The target is a helix-turn-helix transcriptional regulator from Streptomyces.

Target sequence: MQDDPRHARAHATRHRVGARIRALREERRWSQEHLAERAGISRQTMYRTELATHAATIDVLALIADGLGVSLTDLVRDSE

Starting nanobody, numbered sequentially along the chain: QVQLVESGGGLVQAGGSLRLSCAASGATEPIHLMTWFRQAPGKEREFVAAVHWGIGLTTYLPSVKGRFTISRDNAKNTVYLQMSSLKPEDTAVYYCGGRLSARYTADGPDLYWGQGTQVTVSS

Predicted structure:
């Protein structure tokens, strides 16, 4: 697979969502472990998702959004 | 006061099975999330499995997926962890934790923990 703008957009989206998660978590003064506990996922899953090292599933994002007390829409939308 | 009480631990041979229970009492709201954790001596607490009522999902630590099954009994406010193909490295105190509300508040406690039940797997 040669260079594909869709791969670049996917990577950018992953990092944007991870940064959004981090911002919301830090606003609440929570550790990654605390948010993982609230979301019902492992610490490793939380870490990988926030750092955008893997493509998170919709299920994981929904659990994280619930743990943060925001909608999935608020977590993933492009607008600012 | 909300209480989470674990039961079903014990001593079992490698390859054996156990079923843990976590019963919630004193809750005035429906359970939102129940999680099993474990902690072996000298190690940090480790997530094992969770069931989420609101979203309707279950999640598992990769090393137990396929061997452990989390399930719930809505009528009894009880969550189970069925453990099979047990290995010595599964030896730990298992405890349940929970969120009893979908709501987040900055000031209120919303995570609760049980006292734990010992699981020992001998080779």
């Amino acid at each position: 697979m040669q260079d594909d703008p869709r791969h670049a957009r996917a990577h950018a989206t992953r990092h944007r969502v991870g940064a959004r998660i981090r911002a919301l978590r830090e606003e609440r003064r929570w550790s990654q472990e605390h948010l993982a506990e609230r979301a019902g996922i492992s610490r490793q899953t939380m870490y990988r998702t926030e750092l955008a090292t893997h493509a998170a599933t919709i299920d994981v994002l929904a659990l994280i959004a619930d743990g943060l007390g925001v909608s999935l829409t608020d977590l993933v939308r492009d607008s600012e | 006061q909300v209480q989470l009480v674990e039961s079903g631990g014990g001593l079992v041979q490698a390859g054996g099975s156990l079923r843990l229970s976590c019963a919630a009492s004193g809750a005035t709201e429906p359970i939102h999330l129940m999680t099993w954790f474990r902690q072996a001596p000298g190690k940090e607490r480790e997530f094992v499995a969770a069931v989420h009522w609101g979203i309707g999902l279950t999640t598992y630590l990769p090393s137990v997926k396929g061997r452990f099954t989390i399930s719930r009994d809505n009528a009894k406010n009880t969550v189970y962890l069925q453990m099979s193909s047990l290995k010595p490295e599964d030896t730990a105190v298992y405890y349940c934790g929970g969120r009893l509300s979908a709501r987040y508040t900055a000031d209120g406690p919303d995570l609760y923990w049980g006292q734990g039940t010992q699981v020992t797997v001998s080779s």

All structures and binding effects described here are predicted by computer rather than measured in a laboratory.

The first candidate, L57F+R99N+R103F, has much lower predicted affinity than the starting design. The binder's Arg99, in CDR3, forms a salt bridge with target Asp66 and, despite their like charges, lies against target Arg38 and hydrogen-bonds to its backbone. Asparagine is shorter and uncharged, which may matter, though the mutant cannot be placed reliably on the target.

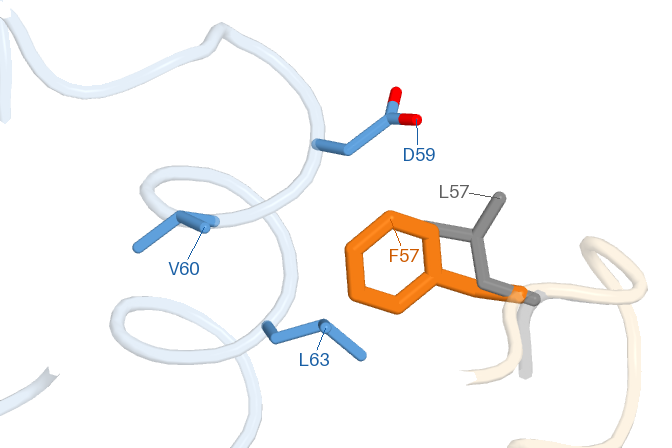
L57F overlaid on the earlier pose, with the old side chain gray, the new one orange, and target Asp59, Val60 and Leu63 blue. These views use one predicted model apiece and draw its polar contacts as dashes; only those that persist from model to model count as bonds in the text.

A50Q+R99D+D110Y is expected to hurt badly, and its binding mode is uncertain. It removes the charges behind Arg99's salt bridge to target Asp66 and Asp110's to target Arg38. Glutamine may also crowd the spot where the binder's Ala50 meets target Gly40.

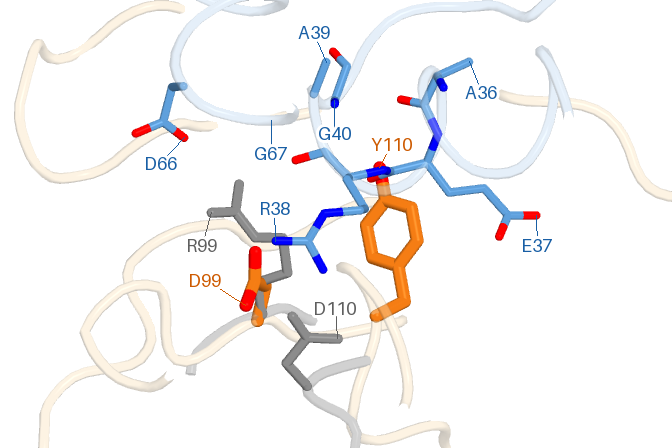
R99D and D110Y overlaid on the earlier pose, near target Arg38 and Asp66.

With L57I+R99S+Y104D, predicted affinity is far lower and no dependable complex emerges. Serine cannot replace Arg99's charge, and aspartate lacks the ring with which the binder's Tyr104, also in CDR3, rests against target Trp30.

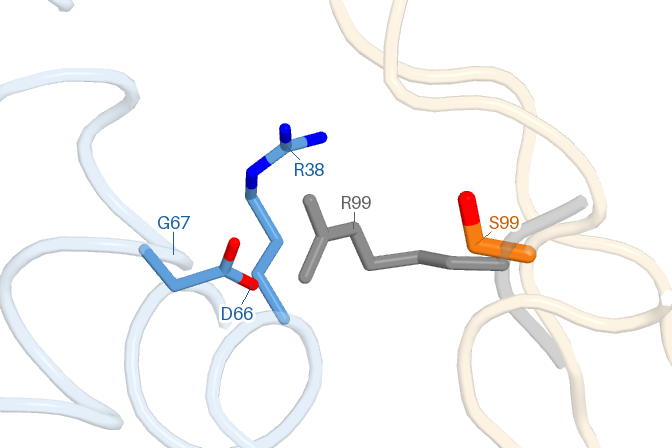
R99S overlaid on the earlier pose, beside target Arg38, Asp66 and Gly67.

H32K+T35H+L57H is expected to hurt considerably. Lys32 in CDR1 turns a hydrogen bond with target Asp66 into a salt bridge, while His35 only grazes the target. In CDR2, His57 gains a hydrogen bond to target Asp59 but loses leucine's contact with target Leu63, and the binder's Ile55 no longer presses on Asp66. The polar gains apparently do not repay the lost packing.

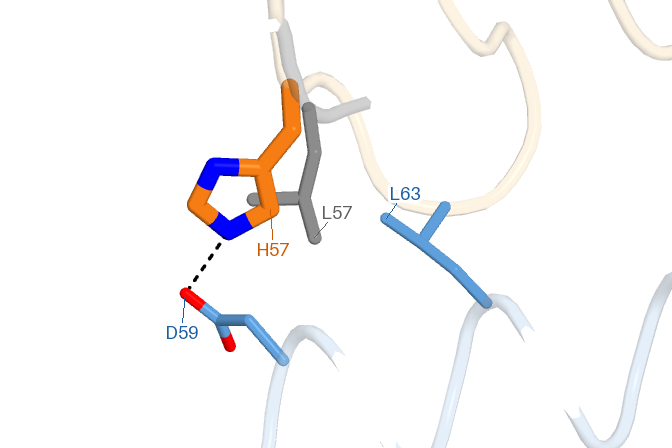
L57H beside target Asp59 and Leu63.

Predicted affinity is much lower for A50S+I55L+L57K, whose position on the target is unresolved. In the starting design, Ile55 and Leu57 cover a helical patch around target Ala62 and Leu63. A charged lysine may suit that hydrocarbon surface poorly, even with target Asp59 nearby.

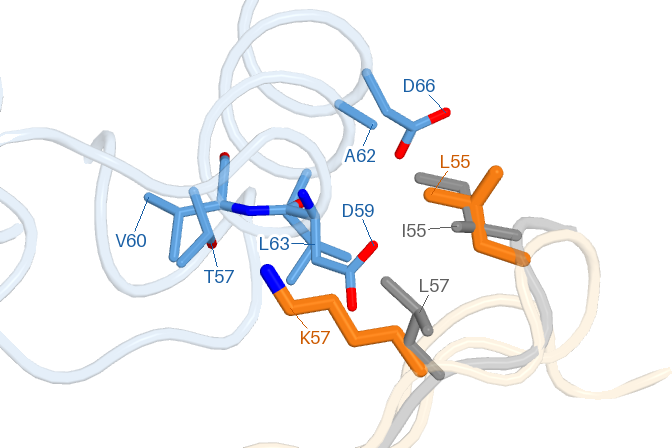
I55L and L57K overlaid on the earlier pose, near target Asp59, Ala62 and Leu63.

A50T+H52I+L57P should hurt substantially, and it yields no trustworthy model. The binder's His52 touches target Leu63 and hydrogen-bonds to target Asp66, a bond isoleucine's side chain cannot make. Proline may also distort CDR2.

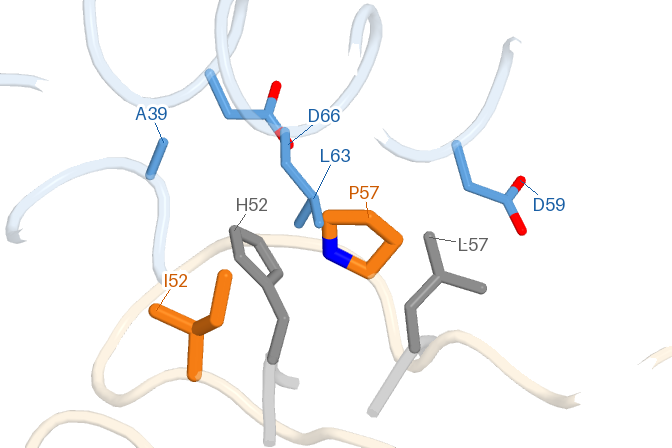
H52I and L57P near target Asp59, Leu63 and Asp66.

For L33P+I55V+Y104R, predicted affinity is far lower. The binder's Leu33 sits against target Gly40, and proline could reshape that part of CDR1. Valine shortens the reach of position 55, and arginine replaces the ring beside target Trp30. With no reliable complex, these explanations are tentative.

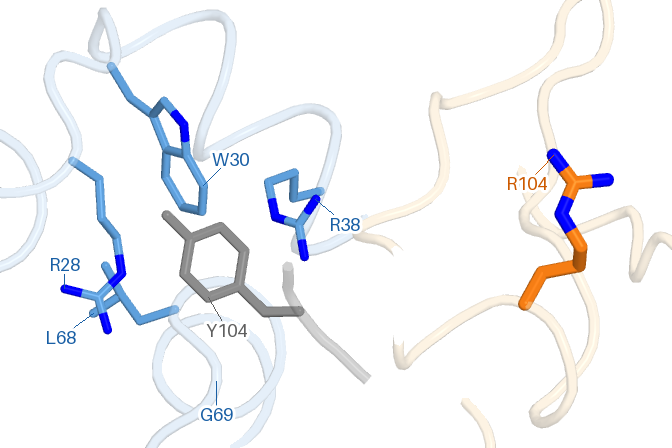
Y104R overlaid on the earlier pose, near target Arg28, Trp30 and Arg38.

R99H+Y104W+L111H is expected to hurt greatly, leaving the binding geometry unclear. Position 104 stays aromatic, but histidine is a short, mostly neutral substitute for Arg99, and a polar one for Leu111, which lies against target His34 and Arg38.

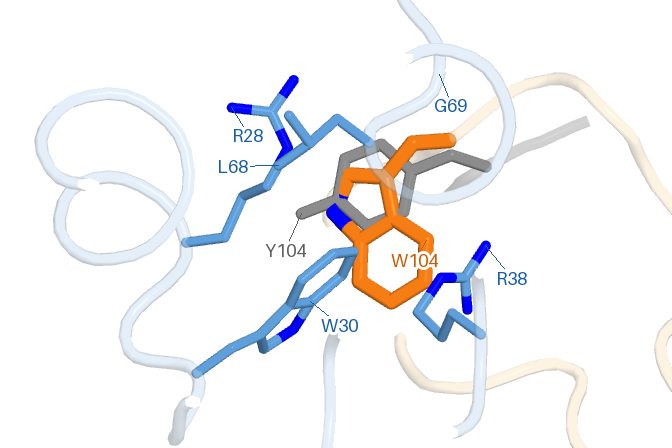
Y104W near target Arg28, Trp30 and Arg38.

Y104Q+D110E+L111E has sharply lower predicted affinity and no settled placement. Glutamate keeps Asp110's charge but adds length, which could misalign the salt bridge to target Arg38. The nonpolar surfaces of Tyr104 and Leu111 disappear too.

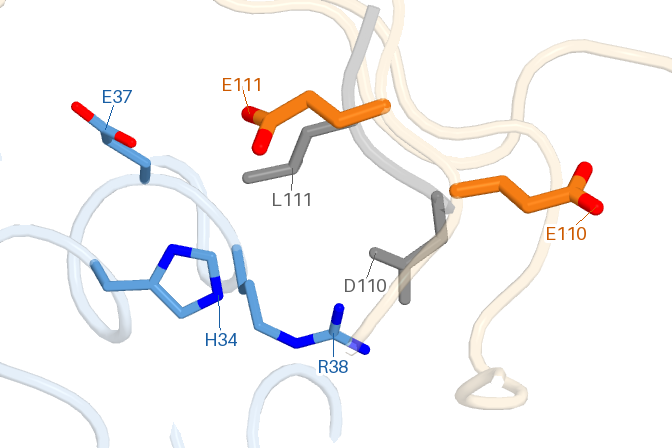
L111E and D110E overlaid on the earlier pose, near target His34, Glu37 and Arg38.

L33R+T59L+Y104H is expected to hurt severely, and its modelled complex is unreliable. The binder's Thr59, in CDR2, hydrogen-bonds to the backbone of target Gly40, and leucine has no hydroxyl to do so. Arg33 may be too long for the same loop, while His104 offers target Trp30 a smaller ring.

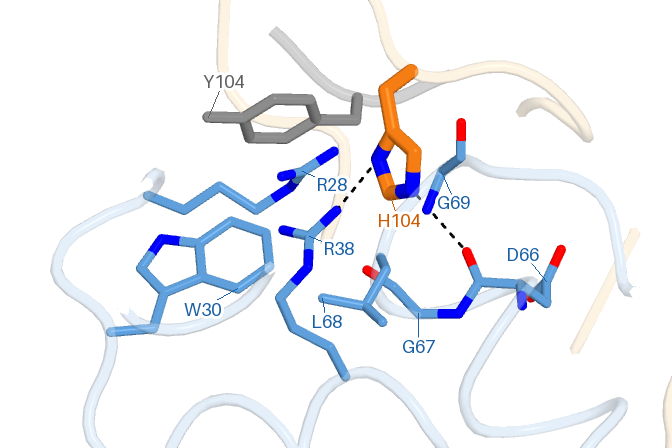
Y104H near target Arg28, Trp30 and Arg38.

Predicted affinity is higher with H32N+A102K+D107R, which becomes the running best. The contacts do not explain why. Asn32 gives up histidine's hydrogen bond and only brushes target Asp66, Lys102 and Arg107 in CDR3 make no lasting contact, and the binder's Leu111 loosens from target His34 and Arg38. Added positive charge or an altered loop shape might contribute, but no mutation can be credited individually.

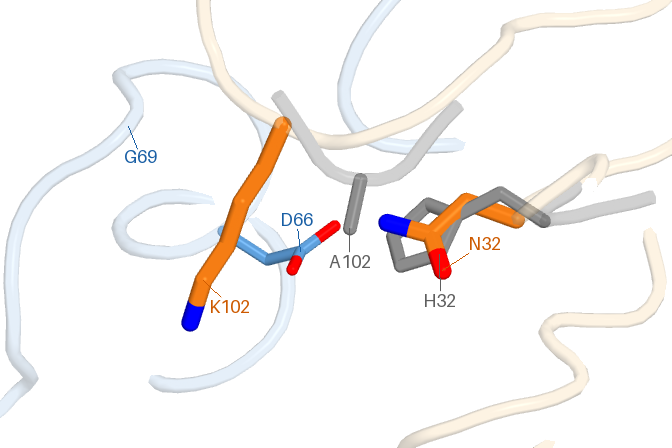
H32N and A102K with target Asp66 and Gly69.

Built on this new running best, L33V+K102H+D110Y is expected to hurt heavily. The shorter Val33 loses contact with target Gly40, and Tyr110 merely skims target Arg38, where aspartate forms a salt bridge. His102 now meets target Gly69, which seems too little compensation.

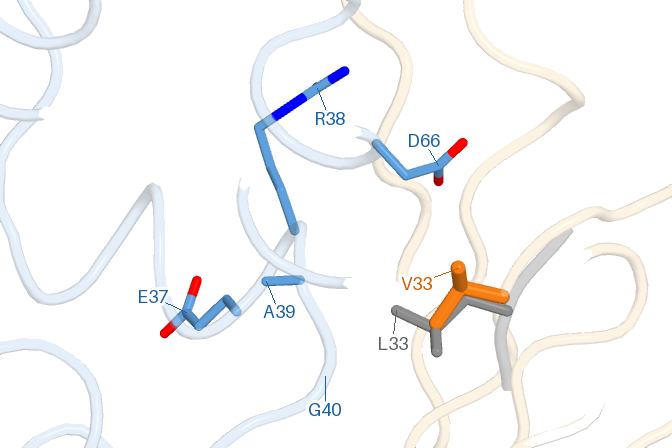
L33V near target Arg38, Gly40 and Asp66.

N32T+D110L+L111F gives much lower predicted affinity. Thr32 has no persistent contact, while Leu110 rests on target Trp30 and forms a backbone hydrogen bond with target Arg38, against which Phe111 also settles. The salt bridge from position 110 is gone, however, suggesting that extra packing is a poor substitute for charge pairing here.

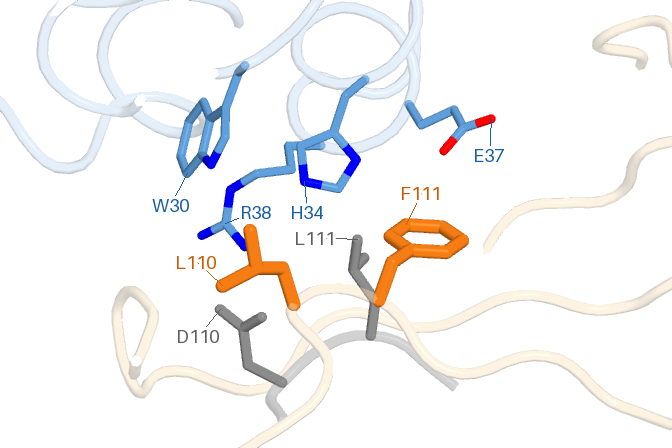
L111F and D110L near target Trp30, His34 and Arg38.

L33F+R99Q+L111I is expected to hurt markedly, and no credible binding mode appears. Glutamine can donate hydrogen bonds but cannot reproduce Arg99's salt bridge to target Asp66. Phenylalanine may be too bulky for Leu33's place against target Gly40.

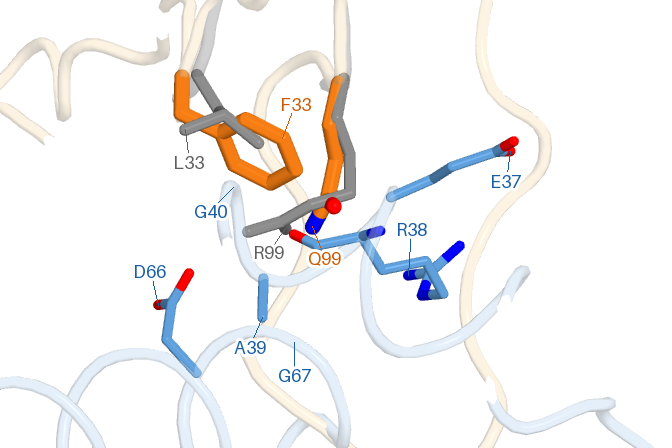
R99Q and L33F overlaid on the earlier pose, near target Arg38, Gly40 and Asp66.

With I55V+R99N+L111M, predicted affinity is far lower. Val55 falls away from target Ala62, Leu63 and Asp66, and Asn99 keeps only a faint touch on target Arg38. The losses spread to the binder's His52, which drops its hydrogen bond to Asp66, and Asp110, which drops its salt bridge to Arg38. Met111 now leans on Arg38, and the binder's Arg107 and Pro109 gain backbone hydrogen bonds with target Arg28 and Arg38 respectively, apparently without making up the difference.

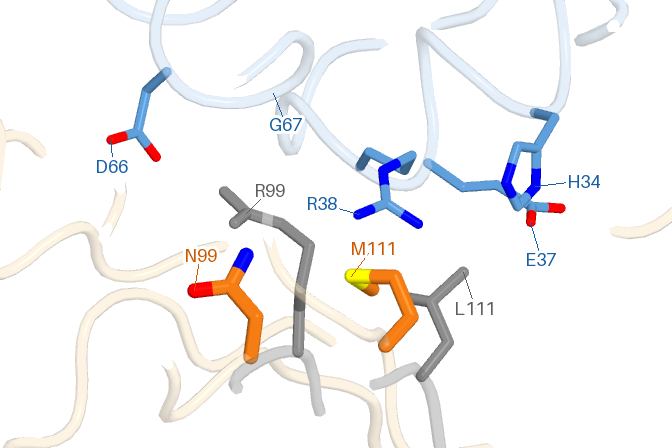
R99N and L111M near target His34, Arg38 and Asp66.

T59K+R99D+Y104L should hurt a great deal, and its placement is doubtful. It removes the hydroxyl that bonds to target Gly40, puts a like charge opposite target Asp66, and takes away the ring that, in the running best, lies against target Arg28 and Trp30.

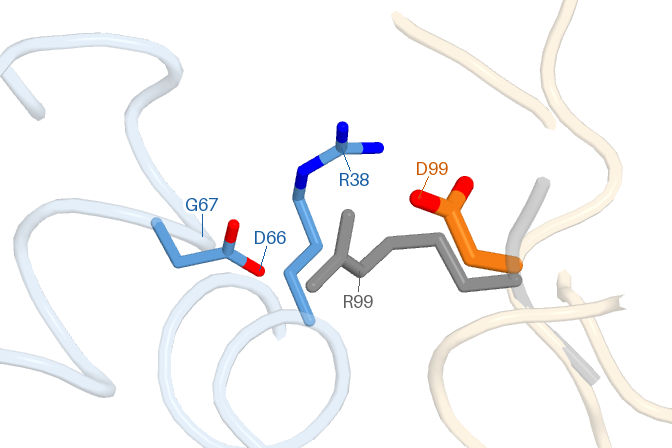
R99D overlaid on the earlier pose, beside target Arg38, Asp66 and Gly67.

Predicted affinity is much lower for L33K+Y104Q+L111Y, which cannot be modelled reliably on the target. Lysine brings charge to the nonpolar contact with target Gly40, and glutamine offers no aromatic face to target Trp30. Either could be costly.

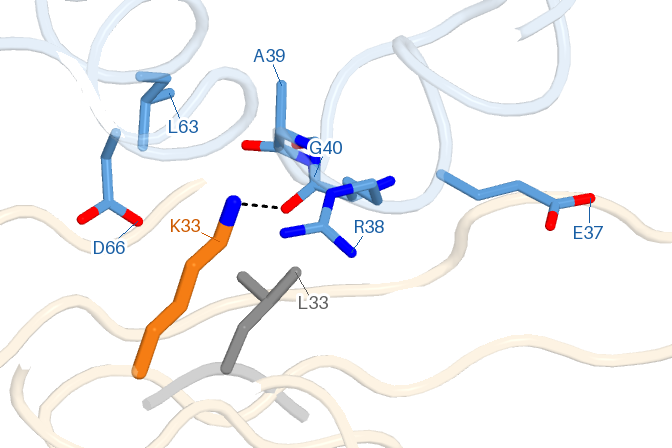
L33K near target Glu37, Arg38 and Gly40.

I55L+L57I+R103P is expected to help and takes over as the running best. Leu55 still covers target Ala62, Leu63 and Asp66, Ile57 still meets target Asp59 and Leu63, and position 103 has no steady contact before or after. Since the partners are unchanged, the cause is uncertain: shifted side-chain branching may fit the helix better, or proline may stiffen CDR3. I55L and L57I each appear in an earlier losing candidate, a reminder that a poor combination does not condemn all its mutations.

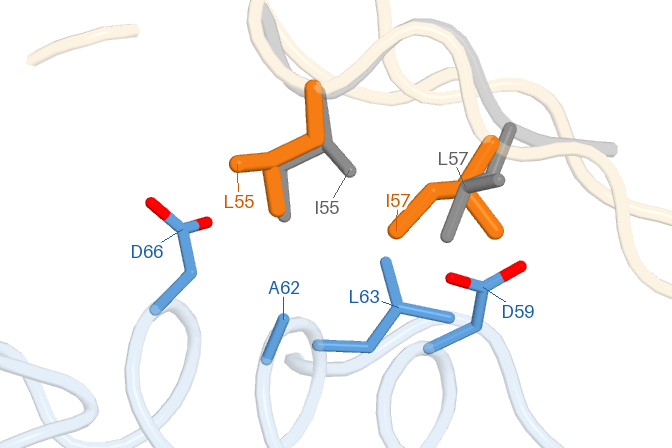
I55L and L57I beside target Asp59, Ala62, Leu63 and Asp66.

H52R+L55F+D110W has far lower predicted affinity than that running best, with no convincing complex. Arg52 and Phe55 may overcrowd the patch around target Leu63, and tryptophan cannot keep Asp110's salt bridge to target Arg38.

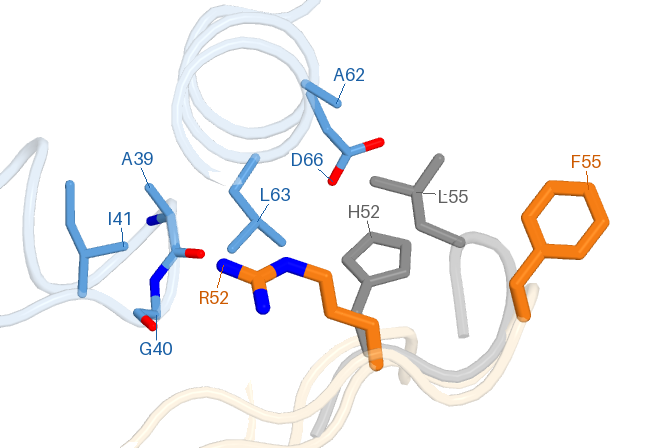
H52R and L55F overlaid on the earlier pose, near target Ala62, Leu63 and Asp66.

The best design overall carries H32N+I55L+L57I+A102K+R103P+D107R. Its predicted affinity is much higher than the starting design's, and its interface is modelled with confidence.

Final sequence: QVQLVESGGGLVQAGGSLRLSCAASGATEPINLMTWFRQAPGKEREFVAAVHWGLGITTYLPSVKGRFTISRDNAKNTVYLQMSSLKPEDTAVYYCGGRLSKPYTARGPDLYWGQGTQVTVSS

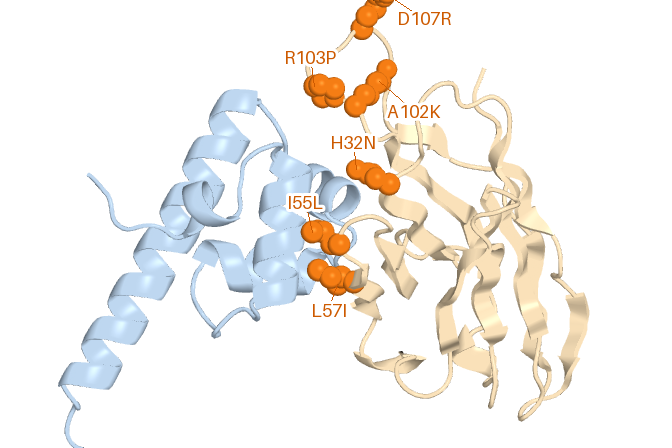
The final complex, with the target pale blue, the binder pale orange and the mutated side chains as orange spheres.

Against this target, the predictions favor keeping a charged pair in the binder's CDR3: Arg99 for target Asp66 and the Arg38 backbone, and Asp110 for the Arg38 side chain. They also favor Tyr104's ring against target Arg28 and Trp30. Every candidate that replaces one of these binder residues fares much worse, although always alongside other mutations.

In CDR2, they favor leucine or isoleucine at positions 55 and 57 over the helix around target Leu63, with His52 hydrogen-bonding to target Asp66. Target Gly40 is met by the binder's nonpolar Leu33, small Ala50 and the hydroxyl of Thr59. The binder's framework, left unchanged at these positions, completes the interface: Phe47 lies on the target loop from Gly40 to Ser42, Phe37 and Trp113 rest on target Glu37, and Glu44 and Arg45 form salt bridges with target Arg43 and Glu37 respectively.

The predicted gains come from combinations that make conservative swaps or alter positions with little contact in the final design, such as 32, 102, 103 and 107. The predictions argue against giving up the CDR3 salt bridges for extra packing, and against putting charged, polar, shorter or bulkier side chains at the binder's snug nonpolar contacts.